# Side-chain changes in an antibody Fv designed against a tick BACK domain-containing protein

The target was a BACK domain-containing protein from Ixodidae: MHGVLVENVAMLYAAAIKFEAKDLEEFCFRFAMNHLTAVVQTDAFHKLEESAVKSFITKAAVYGAFKY

The starting Fv, numbered sequentially along each chain, was: VH: EVQLVQSGAEVKKPGASVKVSCKASGYTFTDYHIHWVRQAPGQGLEWMGRIKLSSGKTNYAQKFQGRVTMTRDTSISTAYMELSRLRSDDTAVYYCARAEGGYWGQGTLVTVSS VL: QSVLTQPPSVSEAPRQRVTISCSGSSSDDGDYLVHWYQQLPGKAPKLLIYYDTLRNAGVSDRFSGSKSGTSASLAISGLQSEDEADYYCAALEFKRVRYVFGGGTKLTVL

Folding the sequences together gives this model.
């Protein structure tokens, strides 16, 4: 995925969910998890709608990010 | 290799219907949407609608609402677009595309003439 | 409903840089994402850039996309004769799952 950055990954994740782009959604999720501290501080993350934030947190929980 | 192979050219009279097929291979058919886009001779691209292949759910451009029907048969990995009540300005090349992956069929020329 | 405006044509010399603009109407929800396509004569369109800035696999890094406000741009650097084609933007309306194509831009490399 050429062009996914810390600064845009949250917006791309929301777009991927909205347009049901499975490959982009999974890539953006994994990229965001690998750079989480930086990603949550971006303007793109702060602009996320509640549903996209819920989706991200739910997916992170399934992935095991919040286990213990 | 991802391929989208469309049915052959058609000649129709005004008032008839046409149904174009798009057979997909090289990927899991139901994981993606199929879009239908047409291009009249010498003109630009025009989005007609899309179909979610897992559910059959459709979104049509308002211009085609009531005249277009998009369907699929998951058992043969094939999507269909049917346009009814044809008129001469429906003469165009019709494409199917998997937009997010950037894969397009070869196009199907539909000619509507009296 | 949404209208995407592209210049009908652009031209530039070989090895130079050209930009193609794509401007949307401000009458809808405001947020949209842009895909860019190249169409060679007699061929199906080819995806270059998707979701404003992502470059499709196999597309040269001479192609880049950007967006600012309601205006998107495709930039092509190091122009070559094989870049002569029609270029289309397509808007994906974020709130509604709908697509609109721009009118297309013919690029000539002089």
């Amino acid at each position: 995925m050429h062009g996914v950055l810390v600064e845009n990954v949250a917006m791309l994740y929301a777009a991927a969910i909205k347009f049901e782009a499975k490959d982009l959604e999974e890539f953006c999720f994994r990229f965001a998890m690998n750079h989480l501290t930086a990603v949550v501080q971006t303007d793109a993350f702060h602009k996320l709608e509640e549903s996209a934030v819920k989706s991200f947190i739910t997916k992170a929980a399934v992935y095991g990010a919040f286990k213990y | 290799e991802v391929q989208l192979v469309q049915s052959g050219a058609e000649v129709k009279k005004p008032g008839a219907s046409v149904k174009v097929s798009c057979k997909a291979s090289g990927y899991t058919f139901t994981d993606y949407h199929i879009h239908w886009v047409r291009q009249a001779p010498g003109q630009g691209l025009e989005w007609m609608g899309r179909i979610k292949l897992s559910s059959g759910k459709t979104n049509y451009a308002q211009k085609f609402q009531g005249r277009v029907t998009m369907t699929r048969d998951t058992s043969i990995s094939t999507a269909y677009m049917e346009l009814s009540r044809l008129r001469s300005d429906d003469t165009a090349v019709y494409y199917c595309a998997r937009a997010e992956g950037g894969y397009w069929g070869q196009g199907t020329l539909v000619t509507v003439s009296s | 409903q949404s209208v995407l405006t592209q210049p009908p044509s652009v031209s530039e010399a070989p090895r130079q840089r050209v930009t193609i603009s794509c401007s949307g109407s401000s009458s809808d929800d405001g947020d949209y994402l842009v895909h860019w396509y190249q169409q060679l004569p007699g061929k199906a369109p080819k995806l270059l850039i998707y979701y404003d800035t992502l470059r499709n696999a196999g597309v040269s890094d001479r192609f880049s996309g950007s967006k600012s406000g309601t205006s998107a741009s495709l930039a092509i650097s190091g122009l070559q004769s094989e870049d002569e084609a029609d270029y289309y933007c397509a808007a994906l309306e974020f709130k509604r799952v709908r697509y609109v194509f721009g009118g297309g831009t013919k690029l000539t490399v002089l």

All structures and outcomes reported here were computed with a structural model and remain plausible predictions, unconfirmed by experiment.

1. The first round combined light L54M, L92G, K95Q and R96Y, and predicted affinity fell sharply. Light L54 had packed against target G3, V4, L12 and L24, and light L92 against target F19, while the other two residues made little contact. The variant could not be placed reliably, so lost hydrophobic packing was only a possible cause. The starting design was retained.

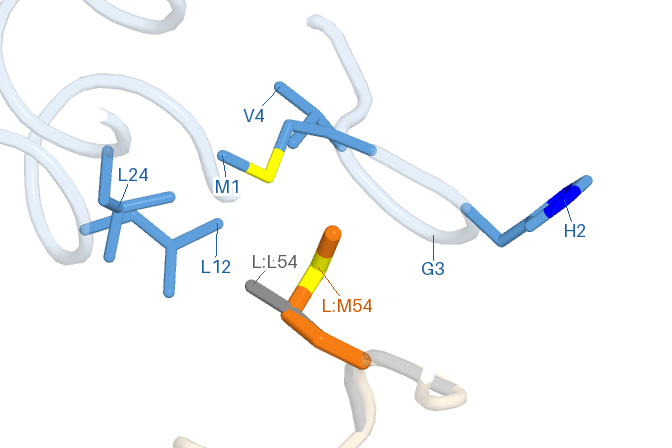
Light L54M overlaid on the earlier pose near target G3, V4, L12 and L24, with the old side chain gray, the new one orange and target residues blue. Here and below, any dashes link polar atoms that lie close in one sampled model; a bond that most other predictions lack is treated as absent in the text.

2. With heavy K52R and E100T and light Y50D, the Fv was predicted to bind far worse, and the changes were dropped. Heavy K52 had formed a salt bridge with target E20, whereas the other positions only grazed the target. Arginine preserves that positive charge, and without a dependable pose the loss went unexplained.

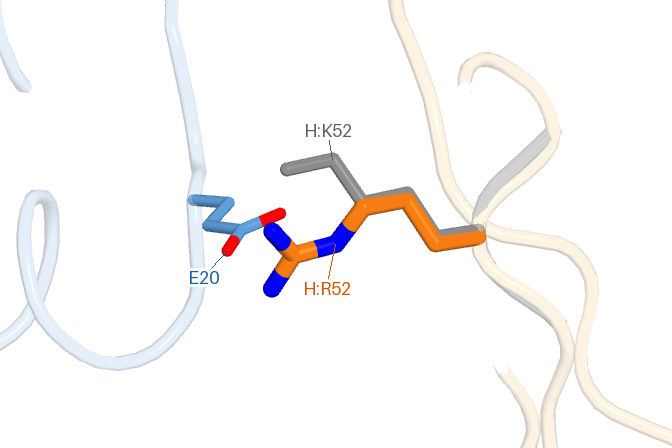
Heavy K52R overlaid on the earlier pose beside target E20.

3. Heavy A99L alone increased predicted affinity, giving the best design so far. Neither residue touched the target steadily, suggesting an indirect effect on loop shape. Heavy R98 gained a salt bridge to target D23, and heavy D31 and E100 gained packing against target K22 and A21, respectively, although light L54 lost target L24.

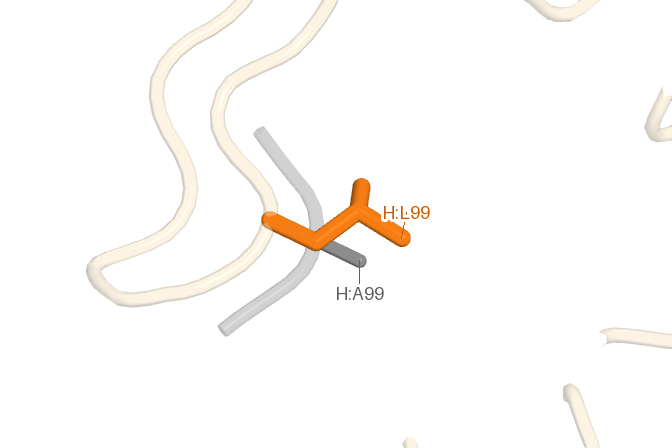
Heavy A99L, with no target residue near enough to be drawn.

4. Heavy Y32H with light Y51R, R55I and F94L underperformed badly in silico and was discarded. Heavy Y32 had hydrogen-bonded to target D23, light Y51 had covered target L12, A15 and L24, and light F94 had met target A15 and F19. Light R55 had bonded to target H2 backbone to backbone. No clear pose emerged, but placing arginine on a nonpolar patch may have been costly.

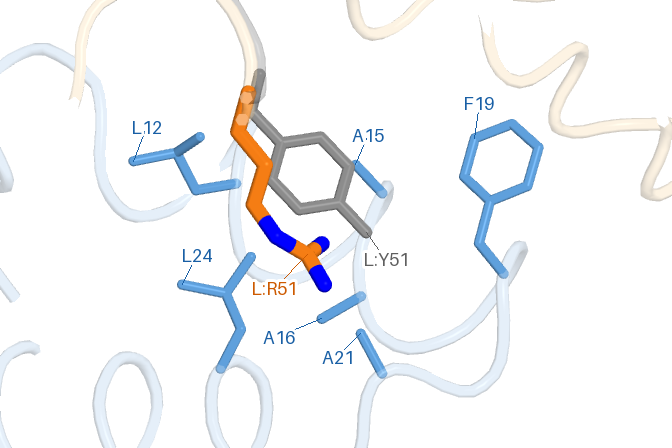
Light Y51R overlaid on the earlier pose near target L12, A15, F19 and L24.

5. The single change heavy D31Y made a much poorer predicted binder and was not kept. Aspartate had packed against target K22 and formed a salt bridge with it, whereas tyrosine scarcely reached it. The charge pair therefore appeared to supply something that aromatic bulk could not.

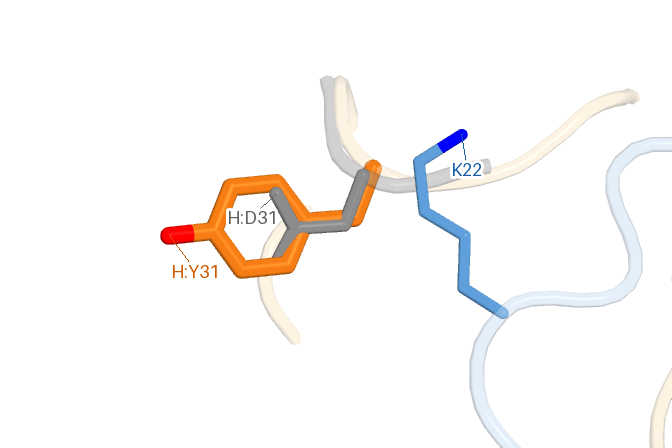
Heavy D31Y beside target K22.

6. When heavy R50G and K52E accompanied light Y51M, predicted affinity decreased steeply, and the set was rejected. Both heavy residues had formed salt bridges with target E20, which a new glutamate would probably repel. The aromatic ring over target L12, A15 and L24 was also removed, and the uncertain pose left these effects unresolved.

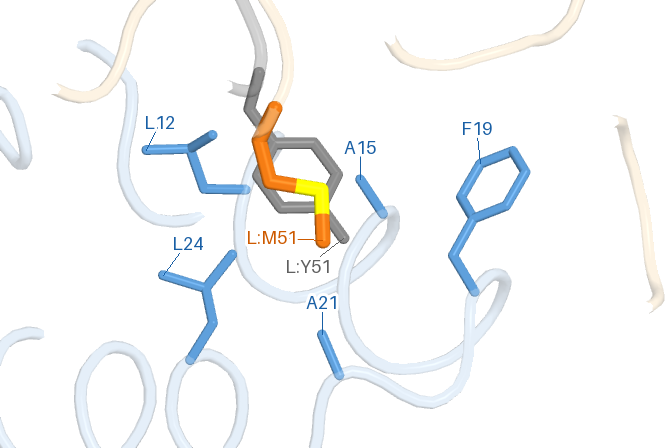
Light Y51M among target L12, A15, F19, A21 and L24.

7. Heavy H33F with light L54F and F94L was predicted to bind much worse and was set aside. Phenylalanine cannot reproduce the hydrogen bond from heavy H33 to target E20, and the light changes reshaped side chains lying against target G3, V4, L12, A15 and F19. With no trustworthy pose, any of the three could have been responsible.

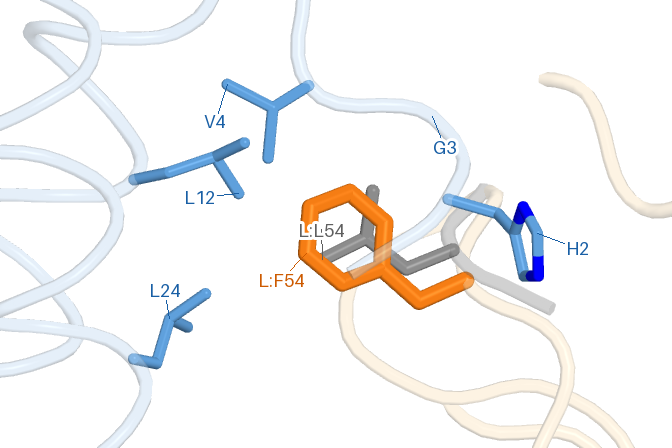
Light L54F near target H2, G3, V4, L12 and L24.

8. Light V97M left predicted affinity about the same and was not adopted. Valine had no stable contact in the best design so far, and methionine merely brushed target K18 and F19, consistent with a tolerant position at the rim.

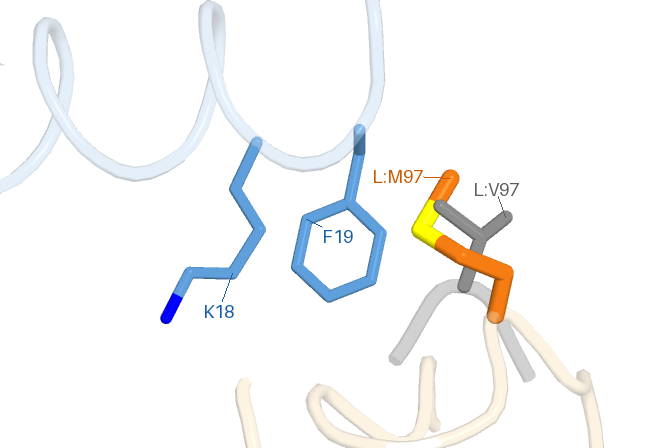
Light V97M beside target K18 and F19.

9. Light F94M performed comparably in silico, so phenylalanine stayed. Methionine preserved the packing against target A15 and F19 and added a backbone hydrogen bond to target K18, which light V97 now also touched. Lost salt bridges, from heavy R50 to target E20 and heavy R98 to target D23, may have offset these gains.

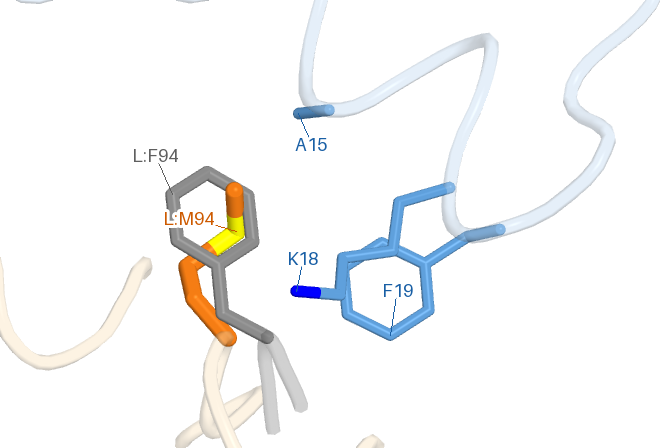
Light F94M near target A15, K18 and F19.

10. Light L33F, D52N and F94M together outperformed the best design so far in silico and were carried forward. The larger light F33 reached target A15 as well as M11, and light M94 added packing and a backbone hydrogen bond at target K18. Light Y51 gained target F19, while light position 52 still made no steady contact. Fuller coverage of the helix plausibly helped, although F94M alone had been neutral and neither other change was isolated.

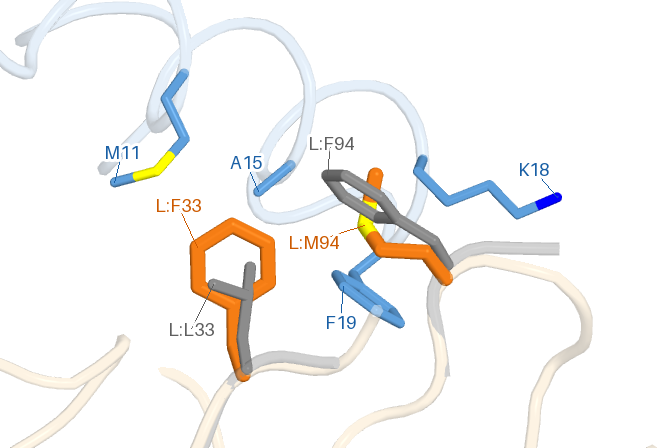
Light F94M and L33F near target M11, A15, K18 and F19.

11. This round introduced heavy D31H and Y32F with light L92T and M94V; predicted affinity fell greatly, and none was kept. The heavy changes removed the negative charge facing target K22 and the hydroxyl near target D23. The light changes shortened side chains that had rested on target F19. All were plausible liabilities, but the new arrangement could not be modelled with confidence.

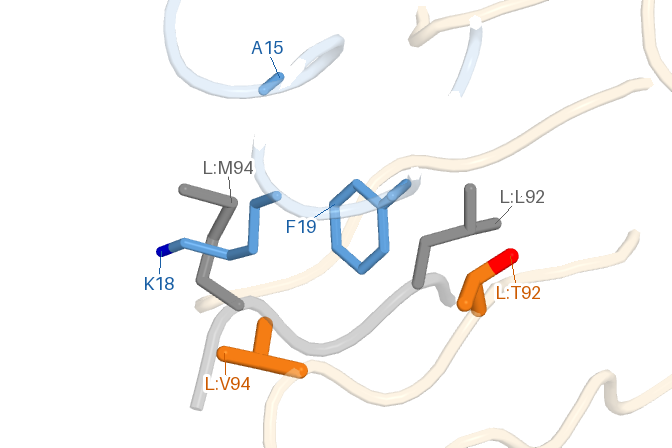
Light M94V and L92T near target A15, K18 and F19.

12. Heavy D31P with light Y51F and L54F produced a far poorer predicted binder, which was abandoned. Its pose was uncertain, but proline could not maintain the salt bridge to target K22, echoing round 5. Losing the light Y51 hydroxyl or crowding target G3, V4 and L12 may have added to the cost.

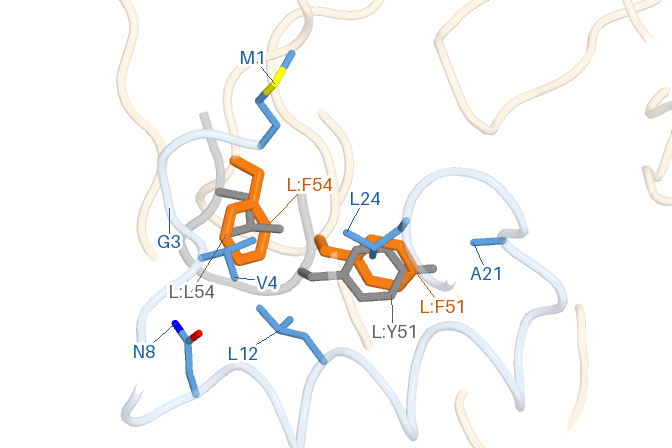
Light L54F and Y51F near target G3, V4, L12 and L24.

13. With heavy H33P, L53P and L99E and light E93D, predicted affinity rose, and all four changes were retained. Heavy P33 still packed against target E20, so the histidine's hydrogen bond seemed dispensable here. Heavy P53 made no steady contact, and heavy E99 and light D93 only skimmed target F19. The benefit may have been indirect, since light L54 regained target L24 and light Y99 settled against target F19.

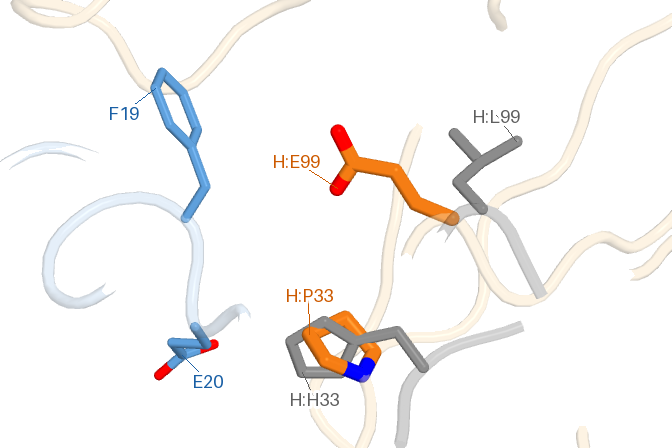
Heavy H33P and L99E near target F19 and E20.

14. Heavy E100D with light Y50R and L54F strongly underperformed in silico and was discarded. Despite its like charge near target D23, heavy E100 had hydrogen-bonded to the backbone of target K22, D23 and L24, which the shorter aspartate might not reach. Light Y50 had hardly touched target M1, while light L54 had been well packed. No reliable pose was available to separate the effects.

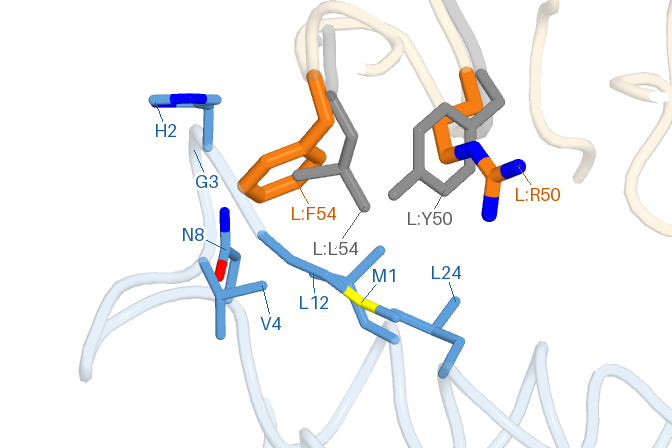
Light L54F and Y50R overlaid on the earlier pose near target M1, V4, L12 and L24.

15. Heavy D31T and E100R with light Y50N decreased predicted affinity severely and were rejected. Heavy R100 gained a salt bridge to target D23 but lacked the glutamate's backbone hydrogen bonds, and heavy Y32 lost its bond to that aspartate. Heavy T31 touched target K22 without pairing charges, and light N50 had no stable contact. The new salt bridge apparently could not repay these losses.

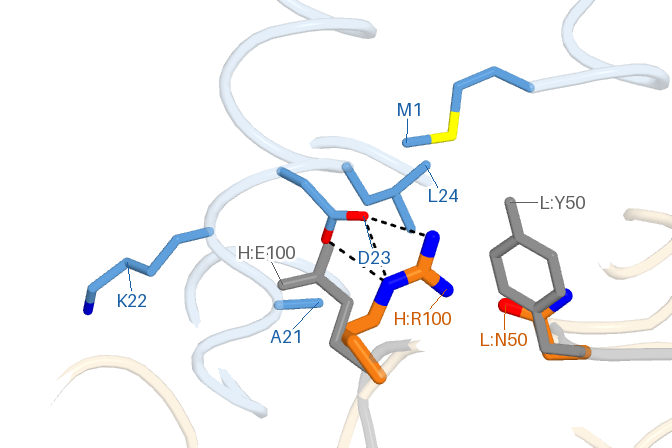
Heavy E100R and light Y50N near target M1, A21, K22, D23 and L24.

16. A variant carrying heavy Y32G with light Y51G and Y99Q was predicted to bind far worse and was dropped. The heavy tyrosine had engaged target D23, and the light tyrosines had together covered target L12, A15, F19 and L24. Removing the rings probably stripped away much of that packing, although the variant's placement was uncertain.

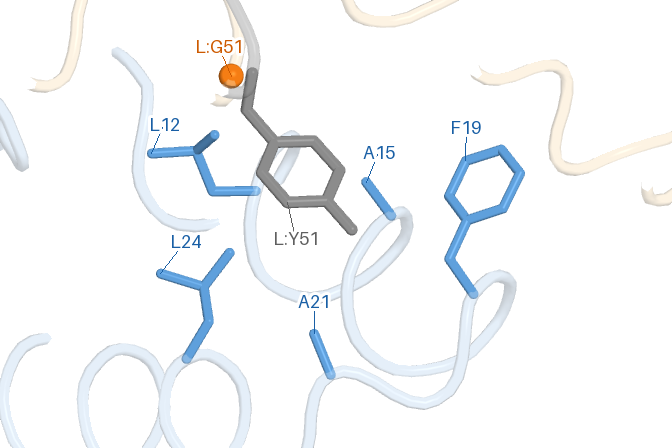
Light Y51G overlaid on the earlier pose near target L12, A15, F19 and L24.

17. Heavy P33F with light F33L, L54F and D93E gave a much poorer predicted binder, leaving the best design so far in place. Light L33 no longer reached target A15, light F54 traded target L24 for M1 and H2, and light Y51 lost target L12. Heavy F33 still touched target E20, whose salt bridge with heavy R50 gave way to one with heavy K57. Disturbed hydrophobic packing was a likely contributor, but no single change could be blamed.

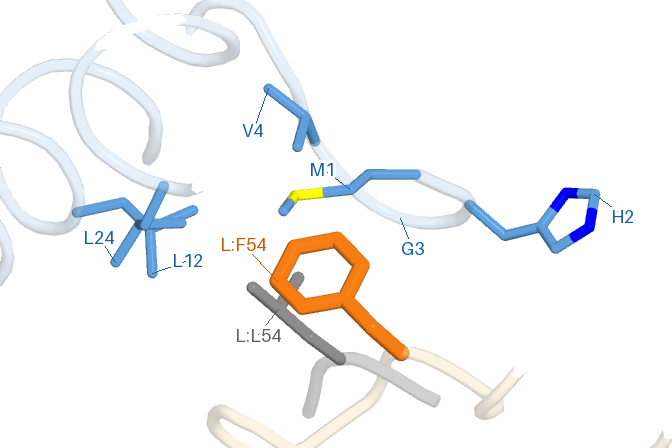
Light L54F near target M1, H2, G3, V4, L12 and L24.

The best design overall came from round 13 and was predicted to bind far better than the start, with a confidently modelled interface. It carried heavy H33P, L53P and A99E and light L33F, D52N, E93D and F94M.

Its sequence was: VH: EVQLVQSGAEVKKPGASVKVSCKASGYTFTDYPIHWVRQAPGQGLEWMGRIKPSSGKTNYAQKFQGRVTMTRDTSISTAYMELSRLRSDDTAVYYCAREEGGYWGQGTLVTVSS VL: QSVLTQPPSVSEAPRQRVTISCSGSSSDDGDYFVHWYQQLPGKAPKLLIYYNTLRNAGVSDRFSGSKSGTSASLAISGLQSEDEADYYCAALDMKRVRYVFGGGTKLTVL

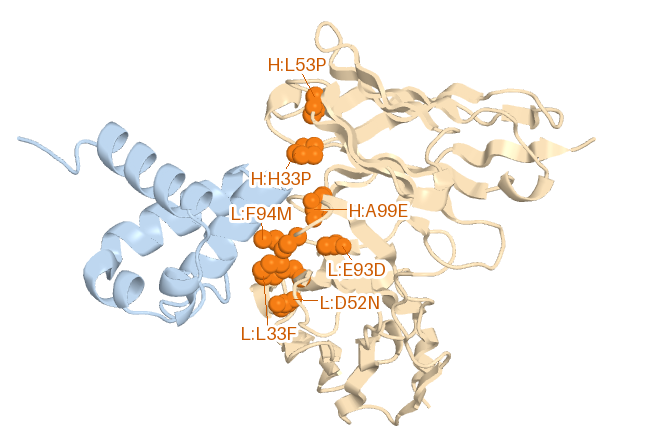
The final complex, with the target pale blue, the binder pale orange and side chains that differ from the start as orange spheres.

Taken together, the predictions favored a hydrophobic light-chain surface over target M11, L12, A15, F19 and L24. This comprised aromatic rings at light 33, 51 and 99, leucines at light 54 and 92, and methionine at light 94, where phenylalanine had performed similarly. On the heavy chain they favored polar complementarity: R50 and K52 around target E20, D31 opposite target K22, Y32 bonded to target D23, and E100 reaching the target backbone from K22 to L24.

The clearest thing to avoid was losing the acid at heavy 31, which was costly even as a lone change to tyrosine. Phenylalanine at light 54, replacement of light Y51 or heavy Y32 or E100, and smaller residues at light 92 also appeared only in much poorer predicted binders. These always came with other changes, however, so their individual costs remained uncertain.